Side-chain swaps in an antibody against a PepSY domain-containing protein

A phenylalanine sits in one loop of the target, a large oily ring between a threonine and an aspartate. The target is a PepSY domain-containing protein from Hyphomicrobiales, possibly just one domain of it, and the binder is an antibody Fv.

Target sequence: MSRAFVSEGNSVPQVFASADSAESAANLQRAMDGKDYDYEVRPRQRGGYMVARLSKDGTFDSWVEE

Starting binder: VH: QVQLVQSGAEVKKPGSSVKVSCKASGGTFRNFNFSWVRQAPGQGLEWMGWIFVGPESTNYAQKFQGRVIITADESSNTAYMELNSLKSEDTAVYYCAKGLYVRESRGRWSFTGAFDIWGQGTMVTVSS VL: DIVLTQTPLSLPVSLGDQASISCRSSQSLLSSNGKNHLHWYLQKPGQSPKLLIYKASNRFSGVPDRFSGSGSGTDFTLKISRVEAEDLGVYFCSQYGKKDVFTFGAGTKLELK

Predicted starting complex, target first:
Amino acid sequence: MSRAFVSEGNSVPQVFASADSAESAANLQRAMDGKDYDYEVRPRQRGGYMVARLSKDGTFDSWVEE
Amino acid sequence: QVQLVQSGAEVKKPGSSVKVSCKASGGTFRNFNFSWVRQAPGQGLEWMGWIFVGPESTNYAQKFQGRVIITADESSNTAYMELNSLKSEDTAVYYCAKGLYVRESRGRWSFTGAFDIWGQGTMVTVSS
Amino acid sequence: DIVLTQTPLSLPVSLGDQASISCRSSQSLLSSNGKNHLHWYLQKPGQSPKLLIYKASNRFSGVPDRFSGSGSGTDFTLKISRVEAEDLGVYFCSQYGKKDVFTFGAGTKLELK
Repeated sequence: MSRAFVSEGNSVPQVFASADSAESAANLQRAMDGKDYDYEVRPRQRGGYMVARLSKDGTFDSWVEE
Repeated sequence: QVQLVQSGAEVKKPGSSVKVSCKASGGTFRNFNFSWVRQAPGQGLEWMGWIFVGPESTNYAQKFQGRVIITADESSNTAYMELNSLKSEDTAVYYCAKGLYVRESRGRWSFTGAFDIWGQGTMVTVSS
Repeated sequence: DIVLTQTPLSLPVSLGDQASISCRSSQSLLSSNGKNHLHWYLQKPGQSPKLLIYKASNRFSGVPDRFSGSGSGTDFTLKISRVEAEDLGVYFCSQYGKKDVFTFGAGTKLELK
């Protein structure tokens, strides 16, 4: 019961202080699976940056996690 | 089980604003993404925008850009949608809805683009 | 934006009938990794929408097996093998696409003859 809820949406997305550090993390991800996914740096509403993992058709899949 | 309970019906005048709340219970609020979807009387569904709670990342449909503000408050497990400069055509039931994630290979949870839990809806009537 | 065209807009049935509802997309919904970002909901009178089928063919938890989804790319179908009274209401298809945009079909009202 709790495991299903914990698994669903229980990830901890990584927050980066700068766009440069987020882009470096995105490049690491591209090196690992860039054939299967695209990566995009997105700003947070109240500061910092996140890296979105996108399917090749541009749809959101998940956030890059800690 | 996750439940979403919305604030009560509102009657507003043109030019004013409305802020609808969506309180979540169950699950882990910071891990949710919420969408707001509206339905004019007798009409279909229209997506307005979303927020990812933990990331604090928002996206708005172009039609509502500049008029809608979607926020979330982790201390109260509540998401909000504020719609400004109301017009009579904004009369609708406003729903909040939680995104569905499914487990993929390697154990990662991936967003499906579907909404698995919906609030009960909030009727907003805009009339002079 | 991607346009979803549902047919028919109204589908009169008798209880026990098989029902079939179409959703056609203006652009392919098939991702490069084989996923179709097309979902089906039922909205019963006076209620919120409820998820039936996600990613074209996956029944959501608790949805009876008389509901099935099929199709790929631009043409999708929801079938109900034997309509029950609790199945009456409006069926919507939805898609999630590029630039994180969601759209919905106009709905198909399943109603008694």

Every structure here, and the effect of every swap, is computed rather than measured. Binder residues are labelled VH or VL and numbered sequentially along each chain. Each design builds on the running best, initially the starting binder.

Design 1 swaps P to I at VH position 55 (CDR-H2) and G to D at VL position 97 (CDR-L3). The starting binder has no reliable placement on the target, so what its residues touch is unknown. It would seem that the pair leaves predicted affinity about where it was. Placement stays uncertain, and neither swap is kept.

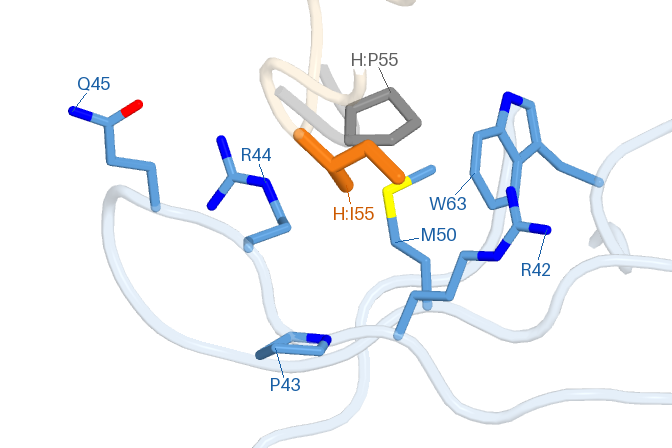
VH P to I at position 55 near target R44, M50 and W63, with the old binder overlaid on the new pose (old side chain gray, new orange, target residues blue). Here and below, any dashes link polar atoms that lie close in one sampled model; only those that persist from model to model count as bonds in the text.

Design 2 swaps Y to D at VL position 96 (CDR-L3), trading a ring with unknown partners for a short acid. Against the running best, predicted binding is worse, and the tyrosine stays. No trustworthy pose emerges, but lost bulk or added charge could be responsible.

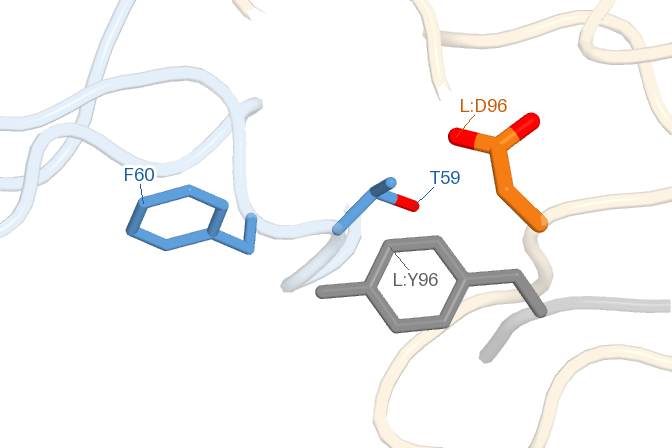
VL Y to D at position 96, with target T59 and F60.

Design 3 swaps Y to W at the same VL position 96, enlarging the ring system. Should this swap be made, recognition of the target is expected to continue essentially unaltered. The tryptophan rests against target T59 and F60, suggesting room for a large hydrophobic group, but it is not adopted.

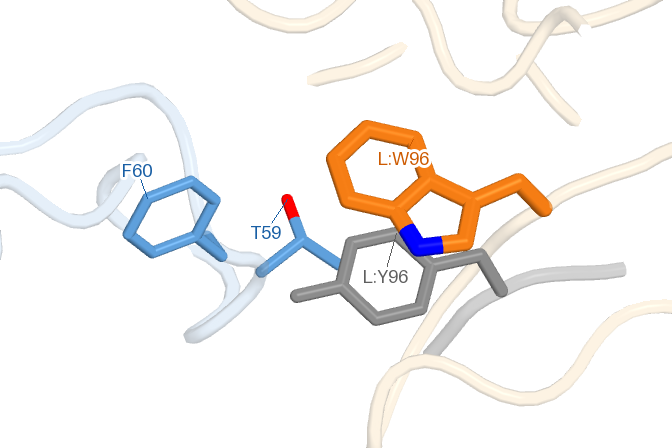
VL Y to W at position 96, with target T59 and F60.

Design 4 swaps F to D at VH position 111 (CDR-H3) and H to T at VL position 37 (CDR-L1), removing two rings whose contacts are undefined. Predicted affinity turns out lower, and both swaps are dropped. The binder remains unplaced, and neither can be blamed alone.

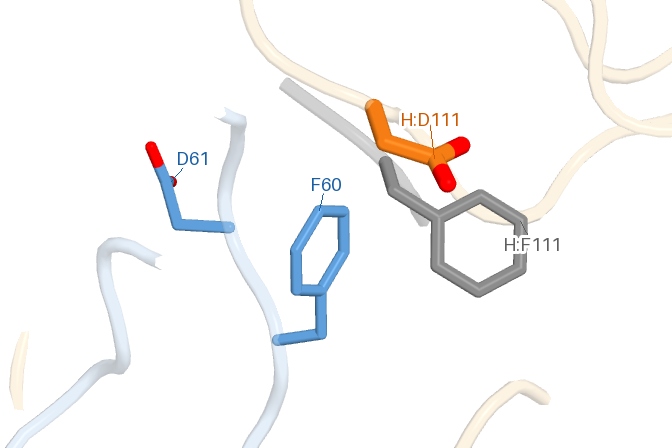
VH F to D at position 111, with target F60 and D61.

Design 5 swaps S to D at VL position 32 (CDR-L1), putting a negative charge where a hydroxyl has no known partner. Binding is predicted to be about unchanged relative to the running best. There are no dependable contacts to interpret, and the serine remains.

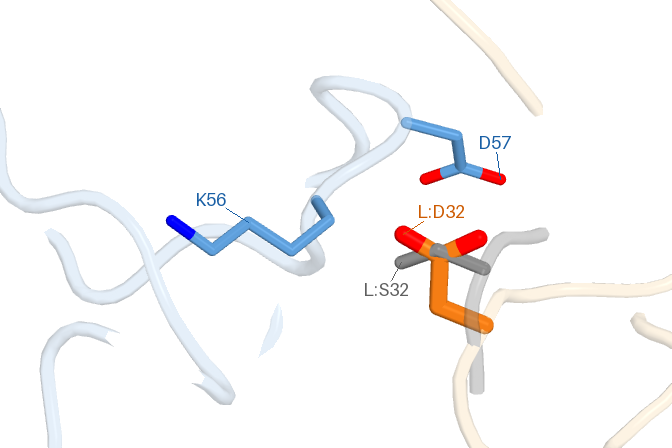
VL S to D at position 32, with target K56 and D57.

Design 6 swaps F to R at VH position 111, replacing the ring with a flexible, positive side chain. This variant's predicted binding underperforms the running best, so it is discarded. Its pose is unresolved, though the position may prefer an aromatic group to a charge.

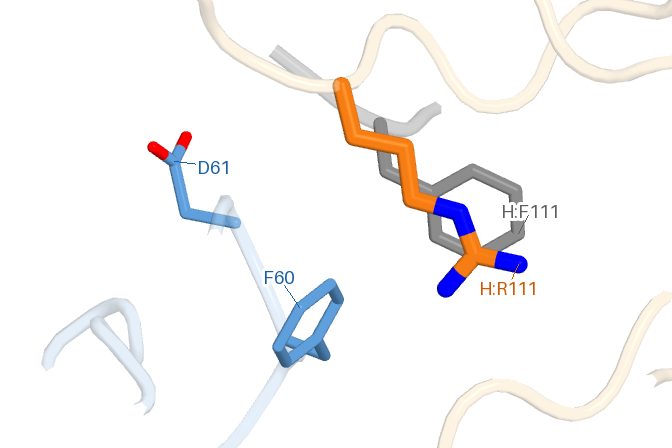
VH F to R at position 111, with target F60 and D61.

Design 7 swaps K to P at VH position 98 (CDR-H3) and D to L at VL position 100 (CDR-L3), removing two charges of unknown role. The pair appears to leave computed affinity roughly where it was. No clear pose explains why, and neither swap carries forward.

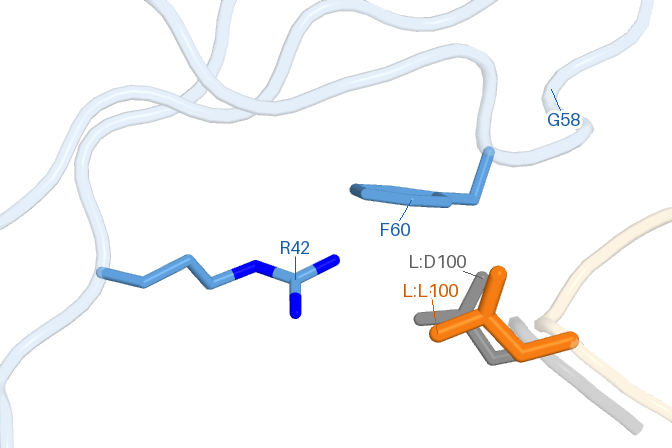
VL D to L at position 100, with target R42, G58 and F60.

Design 8 swaps R to D at VH position 108 and S to M at VH position 110, reversing a charge and adding nonpolar bulk in CDR-H3. Compared with the running best, modelled binding is about equivalent. Contacts are uncertain both before and after, and the pair is set aside.

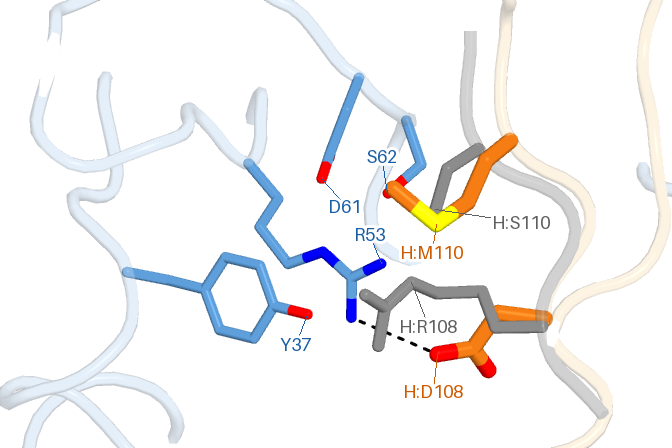
VH R to D at position 108 and S to M at position 110, with target Y37, R53, D61 and S62.

Design 9 swaps N to L at VH position 31 (CDR-H1) and S to H at VH position 110, replacing two small polar residues without established contacts. With both made, recognition is predicted to continue much as before. The binder still finds no convincing placement, and neither is retained.

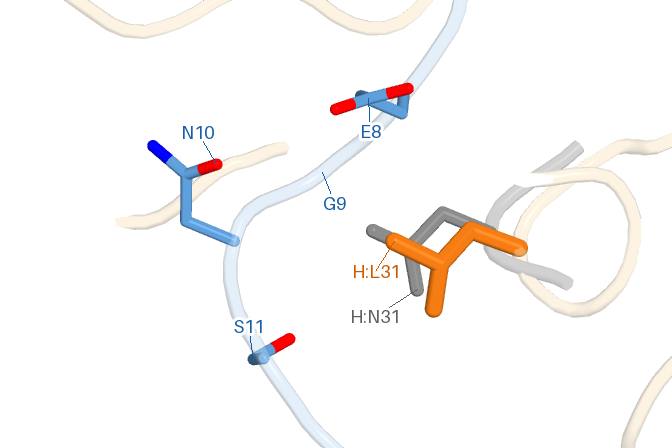
VH N to L at position 31, with target E8 through S11.

Design 10 swaps I to F at VH position 51 (CDR-H2) and G to Y at VL position 97, adding two rings. Computed affinity turns out about unchanged, so neither is kept. VL Y97 lies against target D57 and hydrogen-bonds to it, while VH F51 makes no lasting contact. A plausible contact need not bring a gain.

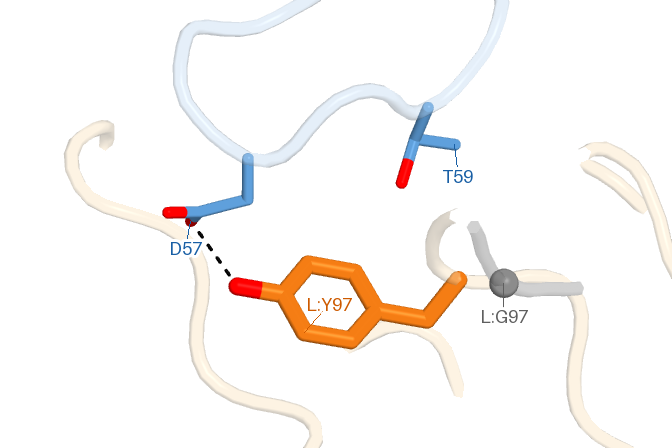
VL G to Y at position 97, with target D57 and T59.

Design 11 swaps Y to M at VH position 101 (CDR-H3) and Y to I at VL position 96, exchanging two tyrosines for nonaromatic hydrophobes. The prediction is for binding much like that of the running best, which stands. VH M101 touches target G9 and VL I96 touches target T59, hinting that both positions tolerate other nonpolar shapes.

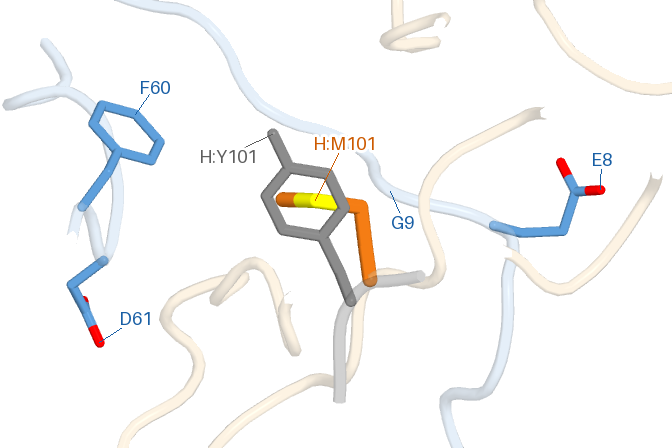
VH Y to M at position 101, with target E8, G9, F60 and D61.

Design 12 swaps F to Y at VH position 111, adding a hydroxyl to a ring with no defined partners. The variant's predicted binding outperforms the running best, which it replaces. VH Y111 nestles against target F60 and forms a backbone-to-backbone hydrogen bond with target D61. Ring against ring plausibly suits this spot better than a charge does, although these contacts do not explain the hydroxyl's benefit.

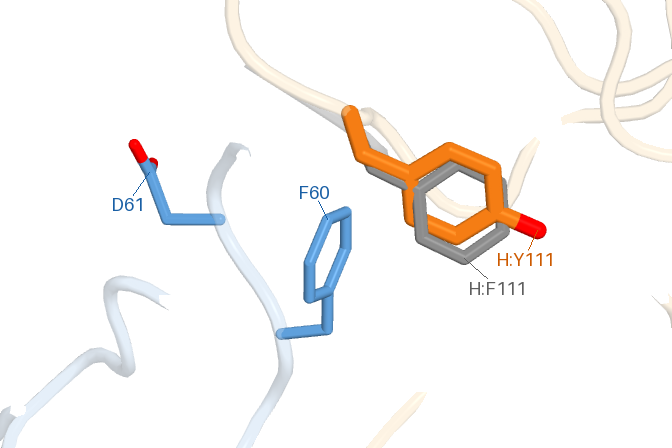
VH F to Y at position 111, with target F60 and D61.

Design 13 swaps D to N at VL position 100. The aspartate forms a salt bridge with target R42 and a hydrogen bond to the backbone of target F60. It would seem that the swap leaves predicted affinity far higher, and it is carried forward. Asparagine keeps the hydrogen bond, gives up the salt bridge, and the pose shifts. VH N31 now meets target V12, and VH F32 and K98 reach target N10, while VH Y101 leaves target E8 and VL S32 leaves target K56. A neutral amide may let the whole binder settle more favorably.

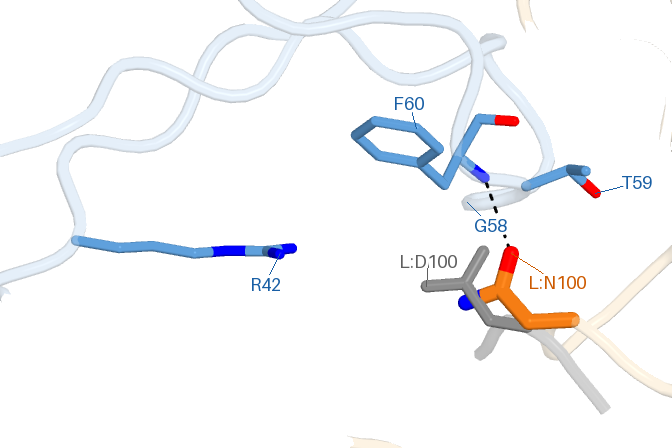
VL D to N at position 100, with target R42, T59 and F60.

Design 14 swaps S to Q at VH position 57 (CDR-H2) and Y to F at VH position 101. The serine touches target W63; the tyrosine pairs backbones with target G9 and leans on target N10 and S11. Against the running best, predicted binding is better, and both swaps are kept. VH Q57 spans target R42 and W63, perhaps through its longer reach, while VH F101 preserves the tyrosine's contacts. Among other adjustments, VH W109 gains target E65 and VH R108 loses a salt bridge to target D33. Neither swap can take sole credit.

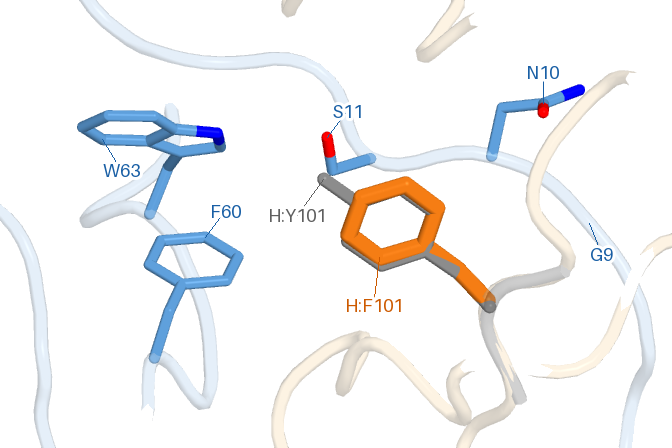
VH Y to F at position 101, with target G9, N10 and S11.

Design 15 swaps Y to D at VL position 54, in the framework. The tyrosine lies against target V6 and E8 and hydrogen-bonds to the latter. Should this swap be made, recognition is expected to deteriorate, so the tyrosine stays. The aspartate holds no stable contact, and the pose shifts, separating VH F32 and K98 from target N10. A short acid probably cannot replace the ring and may repel target E8.

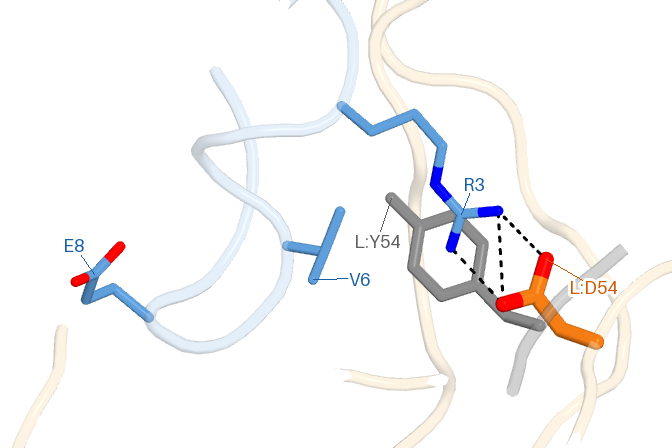
VL Y to D at position 54, with target R3, V6 and E8.

Design 16 swaps K to F at VH position 98 and F to S at VL position 60 (CDR-L2). The lysine hydrogen-bonds to target N10, and the VL phenylalanine rests on target E8. Predicted affinity turns out far lower, and the pair is rejected. Neither new residue engages the target steadily, and VH G54 and E56 lose contacts with target R44. The disruption seems to spread, though each swap's share is unknown.

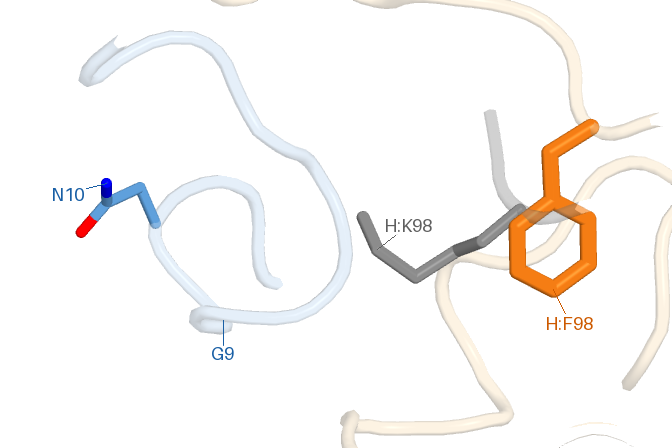
VH K to F at position 98, with target G9 and N10.

Design 17 swaps G to Q at VH position 54 (CDR-H2) and Y to G at VH position 111. The glycine's backbone hydrogen-bonds to target R44, and the tyrosine engages target F60 and D61. Binding is predicted to be greatly weakened relative to the running best, and both are dropped. The binder can no longer be placed reliably. Crowding in CDR-H2, loss of the ring, or both could be responsible.

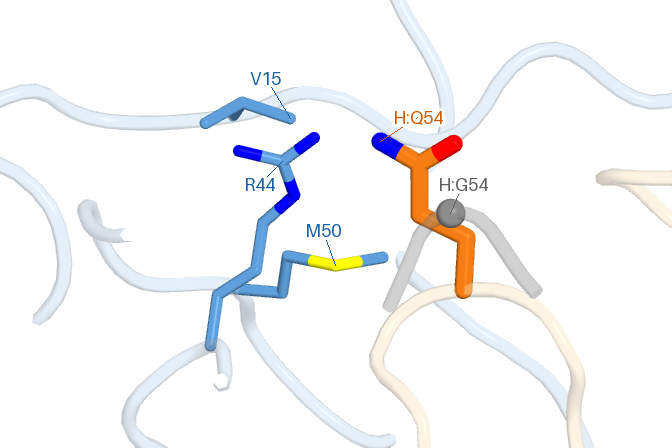
VH G to Q at position 54, with target V15, R44 and M50.

Design 18 swaps N to F at VL position 100, where the amide hydrogen-bonds to the backbone of target F60. This variant's modelled binding underperforms the running best, so asparagine remains. The new ring finds no consistent partner, and VH R108 loses target Q29 and S62. The likely problem is a bulky side chain unable to supply that hydrogen bond.

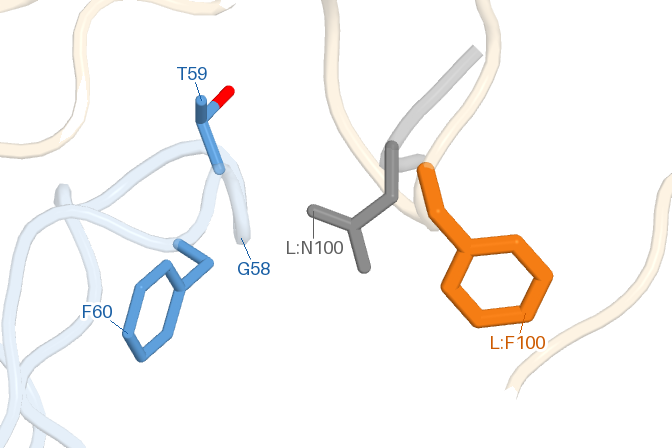
VL N to F at position 100, with target G58, T59 and F60.

The overall best is design 14, predicted to bind far better than the start, with a confidently modelled interface. It carries VH Q57, VH F101, VH Y111 and VL N100.

Final binder: VH: QVQLVQSGAEVKKPGSSVKVSCKASGGTFRNFNFSWVRQAPGQGLEWMGWIFVGPEQTNYAQKFQGRVIITADESSNTAYMELNSLKSEDTAVYYCAKGLFVRESRGRWSYTGAFDIWGQGTMVTVSS VL: DIVLTQTPLSLPVSLGDQASISCRSSQSLLSSNGKNHLHWYLQKPGQSPKLLIYKASNRFSGVPDRFSGSGSGTDFTLKISRVEAEDLGVYFCSQYGKKNVFTFGAGTKLELK

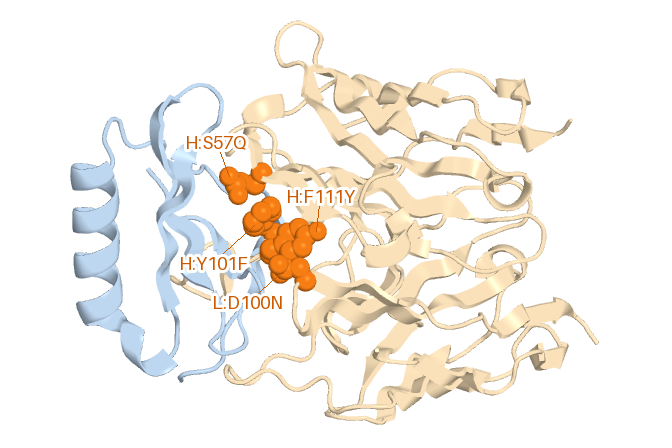
The final complex, with the target pale blue, the binder pale orange and side chains that differ from the start as orange spheres.

The predictions favor a binder that surrounds target F60 with aromatic rings, here VH W50, F52 and Y111, while VL Y96 and N100 hydrogen-bond to its backbone. Tyrosine at VH 111 and a small neutral amide at VL 100 have the clearest support, each being isolated by a single swap.

Along target F5 to S11, the modelled CDR-H3 pairs backbones with the target, VL Y54 and VL F60 lay rings against target E8, and VH K98 hydrogen-bonds to target N10. In CDR-H2, VH G54 bonds to target R44, and the untested VH E56 forms salt bridges with target R44 and R46. Glutamine at VH 57 and phenylalanine at VH 101 are favored as a pair.

The predictions argue against charge at VH 111, aspartate at VL 54 or VL 96, and a bulky ring at VL 100. On the evidence of paired swaps only, they also favor leaving VH G54, VH K98 and VL F60 in place.